Antibody variants against the serine/threonine-protein kinase RsbW

The target was RsbW from Streptomyces: MRNPVLVAHSERVYGQSLTADARCIEWWRQEAADVVRAWGGSRDAVELVRLGVSELLSNVLRHVGDQPRCYLRIVLIGSEVTVQVFDRSVRIPVIGAAPDWDAEDGRGLWMLREMATRFGCERTRRGRGKIVWFSCDLSGGCHAP

The starting antibody Fv, numbered sequentially along each chain, was: VH: QVQLQESGPGLVKPSETLSLTCTVSGFSLTKYKGHWVRQAPGKGLEWLGVINFSGTTTYNTPFTSRLTISVDTSKNQFSLKLSSVTAADTAVYYCARNDPSSLDHWGQGTLVTVSS VL: EIVLTQSPDFQSVTPKEKVTITCRASQSSNYLSHWYQQKPDQSPKLLIKHATLLMSGIPSRFSGSGSGTDFTLTINSLEAEDAATYYCQQYHDSIFTFGQGTKLEIK

Co-folded model of the target and the binder:
Amino acid sequence: MRNPVLVAHSERVYGQSLTADARCIEWWRQEAADVVRAWGGSRDAVELVRLGVSELLSNVLRHVGDQPRCYLRIVLIGSEVTVQVFDRSVRIPVIGAAPDWDAEDGRGLWMLREMATRFGCERTRRGRGKIVWFSCDLSGGCHAP
Amino acid sequence: QVQLQESGPGLVKPSETLSLTCTVSGFSLTKYKGHWVRQAPGKGLEWLGVINFSGTTTYNTPFTSRLTISVDTSKNQFSLKLSSVTAADTAVYYCARNDPSSLDHWGQGTLVTVSS
Amino acid sequence: EIVLTQSPDFQSVTPKEKVTITCRASQSSNYLSHWYQQKPDQSPKLLIKHATLLMSGIPSRFSGSGSGTDFTLTINSLEAEDAATYYCQQYHDSIFTFGQGTKLEIK
Repeated sequence: MRNPVLVAHSERVYGQSLTADARCIEWWRQEAADVVRAWGGSRDAVELVRLGVSELLSNVLRHVGDQPRCYLRIVLIGSEVTVQVFDRSVRIPVIGAAPDWDAEDGRGLWMLREMATRFGCERTRRGRGKIVWFSCDLSGGCHAP
Repeated sequence: QVQLQESGPGLVKPSETLSLTCTVSGFSLTKYKGHWVRQAPGKGLEWLGVINFSGTTTYNTPFTSRLTISVDTSKNQFSLKLSSVTAADTAVYYCARNDPSSLDHWGQGTLVTVSS
Repeated sequence: EIVLTQSPDFQSVTPKEKVTITCRASQSSNYLSHWYQQKPDQSPKLLIKHATLLMSGIPSRFSGSGSGTDFTLTINSLEAEDAATYYCQQYHDSIFTFGQGTKLEIK
């Protein structure tokens, strides 16, 4: 049986331990973009993933300090791509509510939350760190059938 | 056009230091890492090491005691020194850049022969 | 510390046939097997990134698959210019590792 286009519950995983460094953010943007392209991501999905990686890694740098260790994970389940960054801070980022608040630290994550299909920020189950994540569809849009 | 070009002596005496330079154009070593890879005649590819723009290096384990890689981003060059060479170090030496976890552009390679 | 073992080491193949080359990692390395082609007296050329992403300008008869520790390069309907040595490569903790190579010759 050949089913070239229908993969309802496939799962693919990419993971990389890294030290966050402002000089290397573009490198990780491109790495994540290439992974999503390899999984069949549309141009729009790839661009959102690039933006999200920048915001998630910048959050690690601003929140955890200079050259902190973190783990970048990208998961595909069905057609939904989820990008996750784990670090060792339990401090949950504050995301600005409205444009009339001028906190630059939270504006990038606020925009990412508005653009992504889903967004989350939680402490890990063991409580020794946090995960900040977002998702989008491989087609790049919120397309109701 | 992205280009990398190896240069240096093609003949080195045993126990001396092999020294090569890679000159790059079409991209900046402030954004890409420089790699050295070699290939002994009739053999496979052997990764030697990598350097980034800050001078941070990672070397393949067998070479940690003999290998030095350096970079001069202002000259768009990075270099290889391999000390205490023997005939086993005879190989074609390639420079390459990574993008990001692969080596997407390679130099033409230069043969270095270790012989008395 | 990752070792990539390719199979076979050598294969002589008739044109138009399908060729499969495998690459097995001694441990999982971020699911990032890349593939290179090296023709005689030439530099290696990147064919496939991240197991499945075909590089621009590479013929569609080349494809890749795999995950975890097992990766495969497939050439459907081999052509004479595909006579070359093929290498897999992975990246882990700033270390680049190549497989030992698979040499293809055309009968």

All structures and outcomes described here were computed, and none rests on a binding measurement.

1. The first candidate carried light-chain p.Asn30Asp, at a CDR-L1 residue that lay against target Tyr14 and Gly15. Its predicted binding was worse than that of the starting design, which remained the incumbent. No reliable pose emerged, but because aspartate nearly matches asparagine in shape, the added charge or lost hydrogen-bond donor may have been responsible.

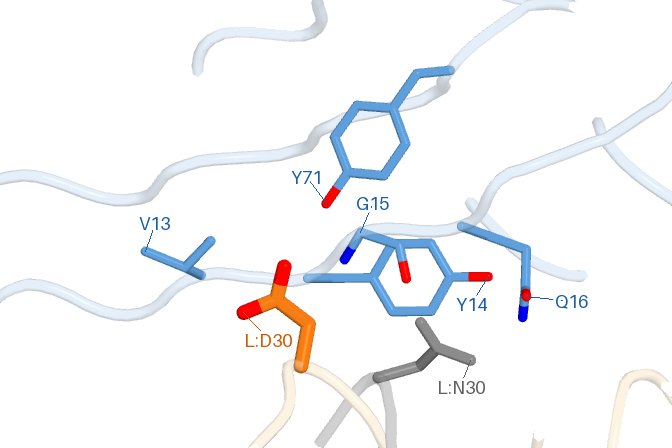
Light-chain p.Asn30Asp overlaid on the incumbent's pose, with the old side chain gray, the new one orange, and target Val13 to Gln16 and Tyr71 blue. In every panel, a dashed line is a polar contact in that particular model; the text follows the consensus of the predictions, so the two can differ.

2. Heavy-chain p.Asp99Ile was combined with light-chain p.Asn30Ile, p.His50Ala and p.Thr52Val. The original residues had, respectively, sat near target Asp34, touched Tyr14 and Gly15, touched Asp34 and Val35, and hydrogen-bonded to the Ala38 backbone. Relative to the incumbent, this candidate was predicted to bind worse. It could not be placed confidently; losing several polar groups may have mattered, but no single mutation could be blamed.

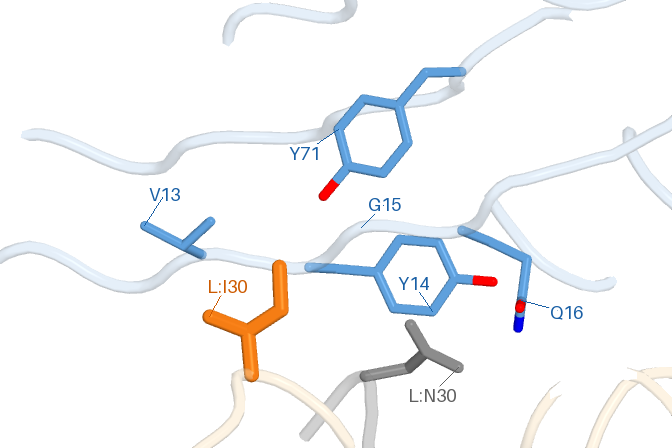
Light-chain p.Asn30Ile overlaid on the incumbent's pose, beside target Tyr14, Gly15 and Tyr71.

3. Light-chain p.Lys49Arg altered a framework residue that formed a salt bridge with target Asp34. Following this mutation, the antibody was expected to bind less tightly. Its pose was uncertain, but the charge was conserved, suggesting that arginine's broader tip fitted poorly.

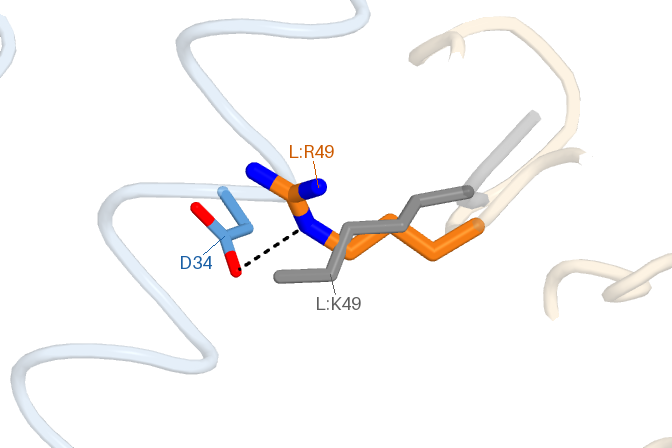
Light-chain p.Lys49Arg with target Asp34.

4. Light-chain p.Leu53Lys replaced a CDR-L2 leucine resting on target Arg37 and Ala38. Modelled binding was weaker than the incumbent's. No dependable contacts were obtained, although a positive charge beside target Arg37 could plausibly have been repelled.

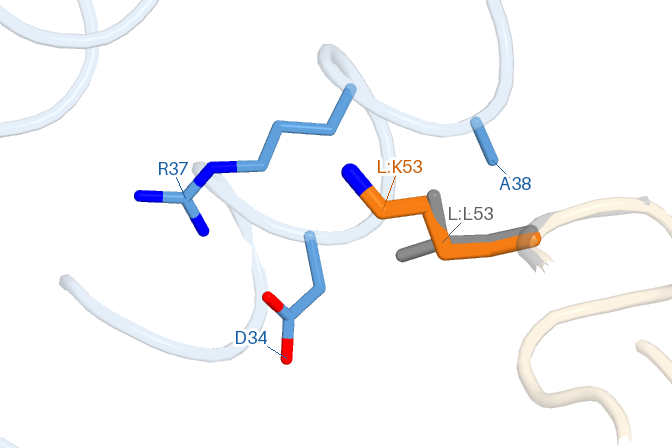
Light-chain p.Leu53Lys overlaid on the incumbent's pose, near target Asp34, Arg37 and Ala38.

5. Heavy-chain p.Pro100Trp changed a CDR-H3 proline seated against target Trp27, Gln30 and Glu31. Compared with the incumbent, the candidate was predicted to bind worse. Its placement was unresolved; tryptophan may have been too bulky for this helical surface, or the loop may have needed proline's rigidity.

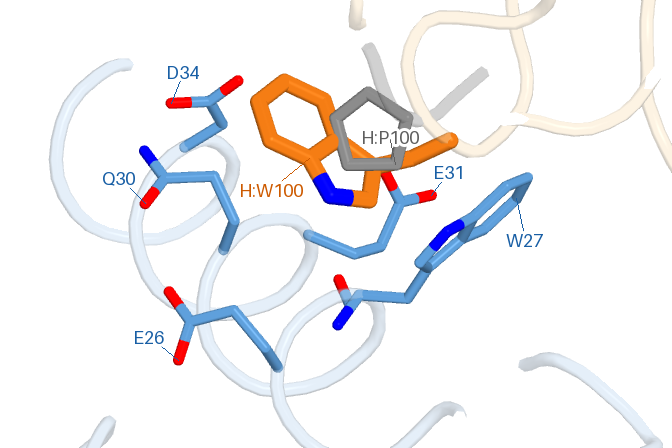
Heavy-chain p.Pro100Trp with target Trp27, Gln30 and Glu31.

6. Heavy-chain p.Lys33Glu reversed the charge of a CDR-H1 residue touching target Trp27. With this mutation, the antibody was expected to bind far more tightly, and it became the incumbent. Glutamate touched the same tryptophan, so the contacts did not explain the gain. Removal of the long, positively charged lysine was one possible cause.

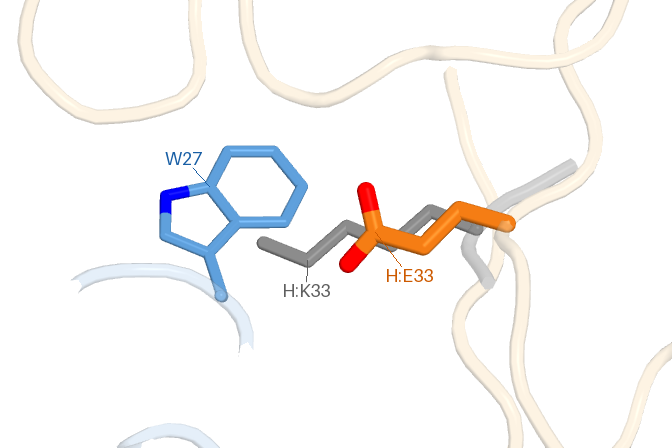
Heavy-chain p.Lys33Glu with target Trp27.

7. Heavy-chain p.Asn98Leu replaced a CDR-H3 residue that also lay against target Trp27. Computed binding was far worse than the incumbent's. No trustworthy pose was found, but the similar size of the two residues suggested that the polar amide mattered.

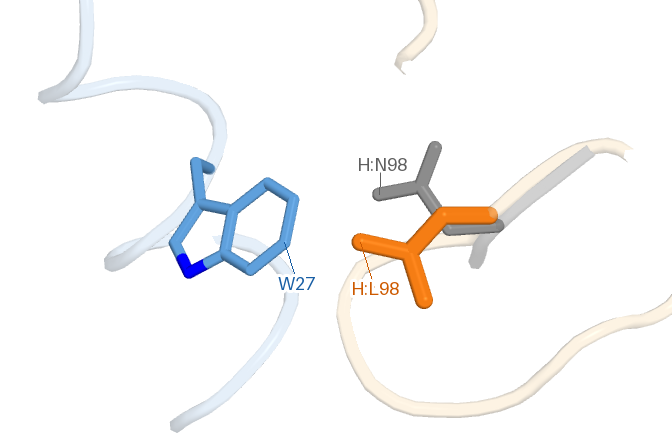
Heavy-chain p.Asn98Leu overlaid on the incumbent's pose, beside target Trp27.

8. This candidate joined heavy-chain p.Phe53Leu and p.Ser101Thr to light-chain p.Asn30Val and p.Thr52Val. The phenylalanine had touched target Arg23, while the serine, asparagine and threonine had hydrogen-bonded to target Glu31, Tyr71 and the Ala38 backbone, respectively. Relative to the incumbent, predicted binding was about the same, and the mutations were not kept. Heavy-chain Leu53 met target Trp27, and heavy-chain Thr101 preserved the Glu31 bond. Both valines maintained packing without side-chain hydrogen bonds, while light-chain His50 lost target Val35. The changes may have been individually neutral or mutually offsetting.

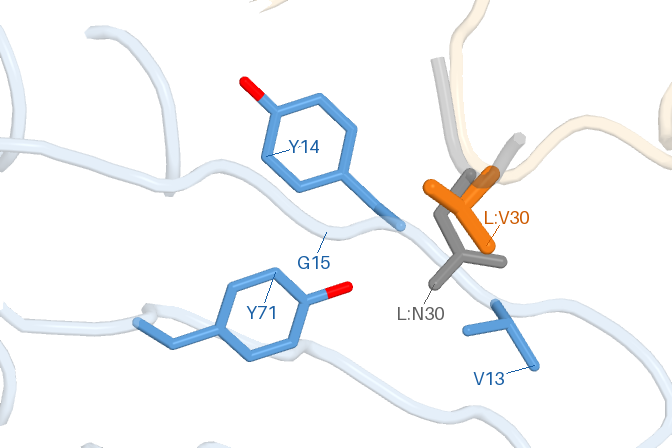
Light-chain p.Asn30Val with target Val13, Tyr14, Gly15 and Tyr71.

9. Heavy-chain p.Asn98Val again replaced the asparagine adjoining target Trp27. After this mutation, the antibody was expected to bind less tightly. Valine still reached the tryptophan, so, taken with the leucine result, hydrophobic contact seemed a poor substitute for the amide.

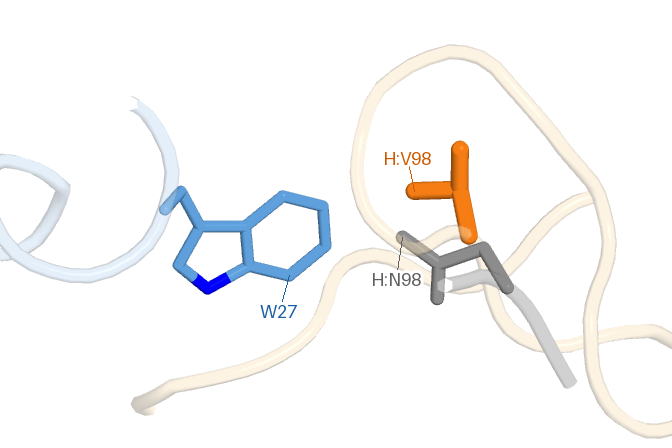
Heavy-chain p.Asn98Val with target Trp27.

10. Light-chain p.His50Lys altered a CDR-L2 histidine contacting target Asp34 and Val35. Predicted binding fell far below the incumbent's. The pose was unreliable; despite the nearby acidic residue, a compact ring may have suited this site better than a long, charged chain.

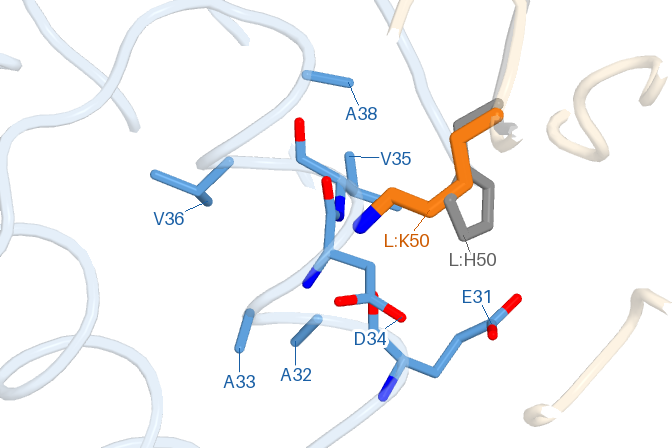
Light-chain p.His50Lys overlaid on the incumbent's pose, near target Glu31, Asp34 and Val35.

11. Heavy-chain p.Asp99Thr accompanied light-chain p.Tyr31Gln, p.Leu32Ile and p.Tyr91Leu. The aspartate had sat near target Asp34, the leucine against target Tyr14 and Val35, and both tyrosines against target Gln16, with light-chain Tyr91 also reaching target Trp27. Relative to the incumbent, this candidate was predicted to bind better, and it took over. Heavy-chain Thr99 only grazed target Glu31. Light-chain Gln31 hydrogen-bonded to the target Gly15 backbone, the isoleucine met target Tyr14 and Trp39, and the new leucine touched target Gln16. Light-chain Asn30 lost target Tyr14, and light-chain Asp93 lost its salt bridge to target Arg69. Relief of charge repulsion and the new hydrogen bond may have outweighed the losses, although neither was tested alone.

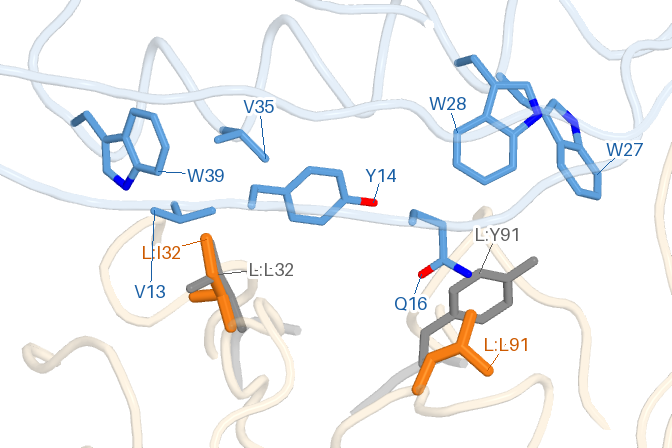
Light-chain p.Leu32Ile and p.Tyr91Leu with target Tyr14, Gln16, Trp27, Val35 and Trp39.

12. Light-chain p.Leu91Tyr returned tyrosine to the CDR-L3 position where leucine touched target Gln16. Following this mutation, the antibody was expected to bind more tightly, and it became the incumbent. Tyrosine had the same partner, leaving the gain unexplained by contacts, though its ring may have packed more fully. The preceding candidate had probably improved despite the leucine.

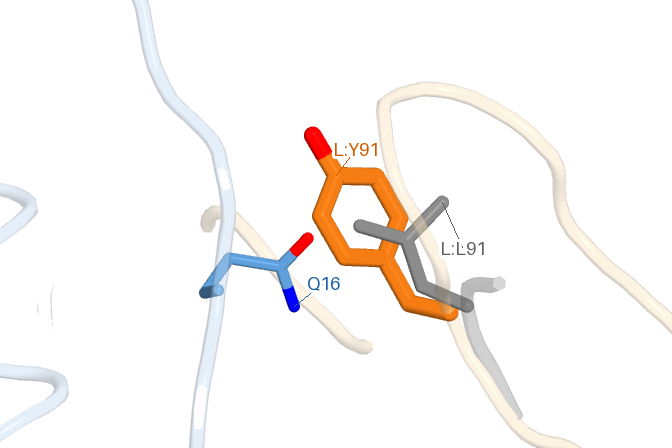
Light-chain p.Leu91Tyr with target Gln16.

13. Heavy-chain p.Ser101Thr added a methyl group to the CDR-H3 residue hydrogen-bonded to target Glu31. Modelled binding was on par with that of the incumbent, which was retained. Threonine kept the bond and added packing against Glu31; light-chain Tyr91 gained target Trp28, while heavy-chain Tyr32 lost target Trp27. Either hydroxyl residue apparently sufficed.

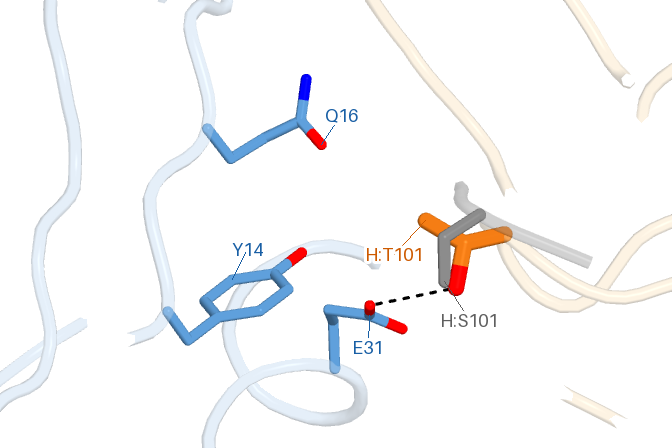
Heavy-chain p.Ser101Thr with target Tyr14, Gln16 and Glu31.

14. Heavy-chain p.Phe53Leu replaced the CDR-H2 ring lying on target Arg23 and Cys24. Against the incumbent, it was predicted to bind about equally and was not adopted. Leucine kept both contacts, reached target Trp27 and made a backbone hydrogen bond to target Arg23. Light-chain Asn30 gained packing against target Gly15, while heavy-chain Tyr32 lost target Trp27. Aromaticity seemed dispensable here.

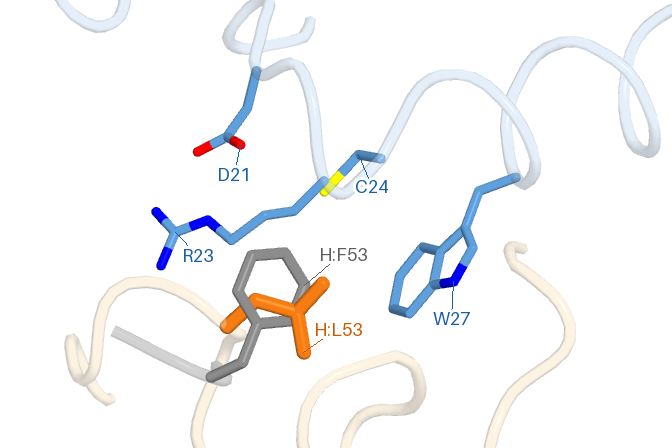
Heavy-chain p.Phe53Leu with target Asp21, Arg23, Cys24 and Trp27.

15. Heavy-chain p.Glu33Asn removed the negative charge from a residue touching target Trp27. Afterwards, the antibody was expected to bind about as tightly as the incumbent, which stayed. Asparagine maintained that contact, although heavy-chain Tyr32 and Asn98 lost theirs with the same tryptophan. The earlier gain at this position therefore probably owed more to removing lysine than to adding an acid.

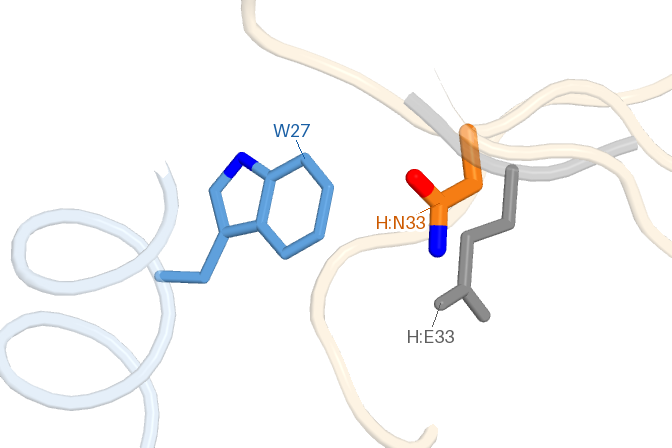
Heavy-chain p.Glu33Asn with target Trp27.

16. Heavy-chain p.Phe53Ile and p.Ser101Thr were combined with light-chain p.Asn30Val and p.Gln31Thr. The original heavy-chain pair had contacted target Arg23, Cys24 and Glu31, and the light-chain pair had hydrogen-bonded to target Gly15, Gln16 and Tyr71. Predicted binding was worse than the incumbent's. The heavy-chain contacts persisted and light-chain His50 gained packing against target Glu31, but light-chain Val30 touched only target Val13, and light-chain Thr31 had no stable partner. A loosened hold on the target strand was the likeliest cause, though no mutation was isolated.

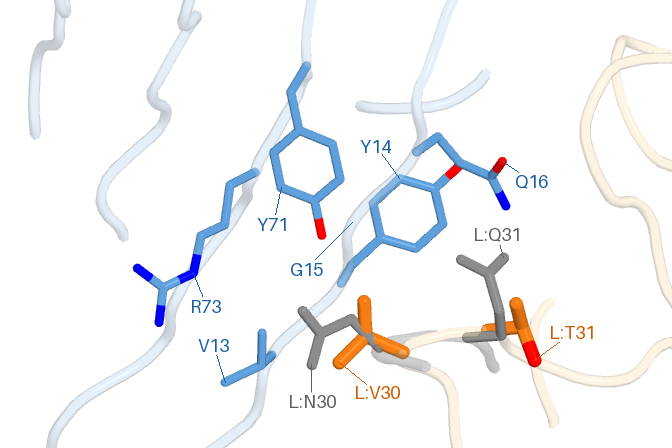
Light-chain p.Asn30Val and p.Gln31Thr with target Val13 to Gln16 and Tyr71.

The best design overall was candidate 12, carrying heavy-chain p.Lys33Glu and p.Asp99Thr with light-chain p.Tyr31Gln and p.Leu32Ile. It was predicted to bind far better than the start, with moderate confidence in the modelled interface.

Its sequence was: VH: QVQLQESGPGLVKPSETLSLTCTVSGFSLTKYEGHWVRQAPGKGLEWLGVINFSGTTTYNTPFTSRLTISVDTSKNQFSLKLSSVTAADTAVYYCARNTPSSLDHWGQGTLVTVSS VL: EIVLTQSPDFQSVTPKEKVTITCRASQSSNQISHWYQQKPDQSPKLLIKHATLLMSGIPSRFSGSGSGTDFTLTINSLEAEDAATYYCQQYHDSIFTFGQGTKLEIK

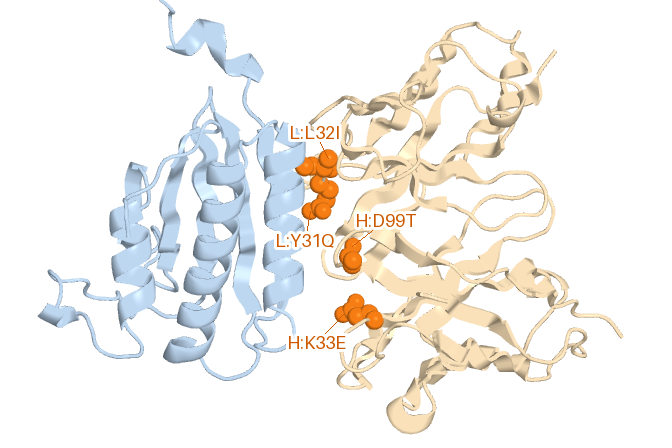
The final complex, with the target pale blue, the antibody pale orange, and side chains differing from the start as orange spheres.

Around target Trp27 and Glu31, the predictions favored heavy-chain glutamate or asparagine at 33, asparagine at 98, proline at 100, serine or threonine at 101, and phenylalanine or leucine at 53. Along target Val13 to Gln16, they favored light-chain Tyr91 and, less certainly, hydrogen-bonding amides at 30 and 31. Near target Asp34 to Ala38, they favored light-chain Lys49 for its salt bridge, compact His50 and hydrophobic Leu53. Neutral heavy-chain Thr99 and light-chain Ile32 were supported only in combination. They disfavored lysine at heavy-chain 33 or light-chain 50 and 53, aliphatic residues at heavy-chain 98, tryptophan at heavy-chain 100, aspartate at light-chain 30, and even the conservative arginine at light-chain 49.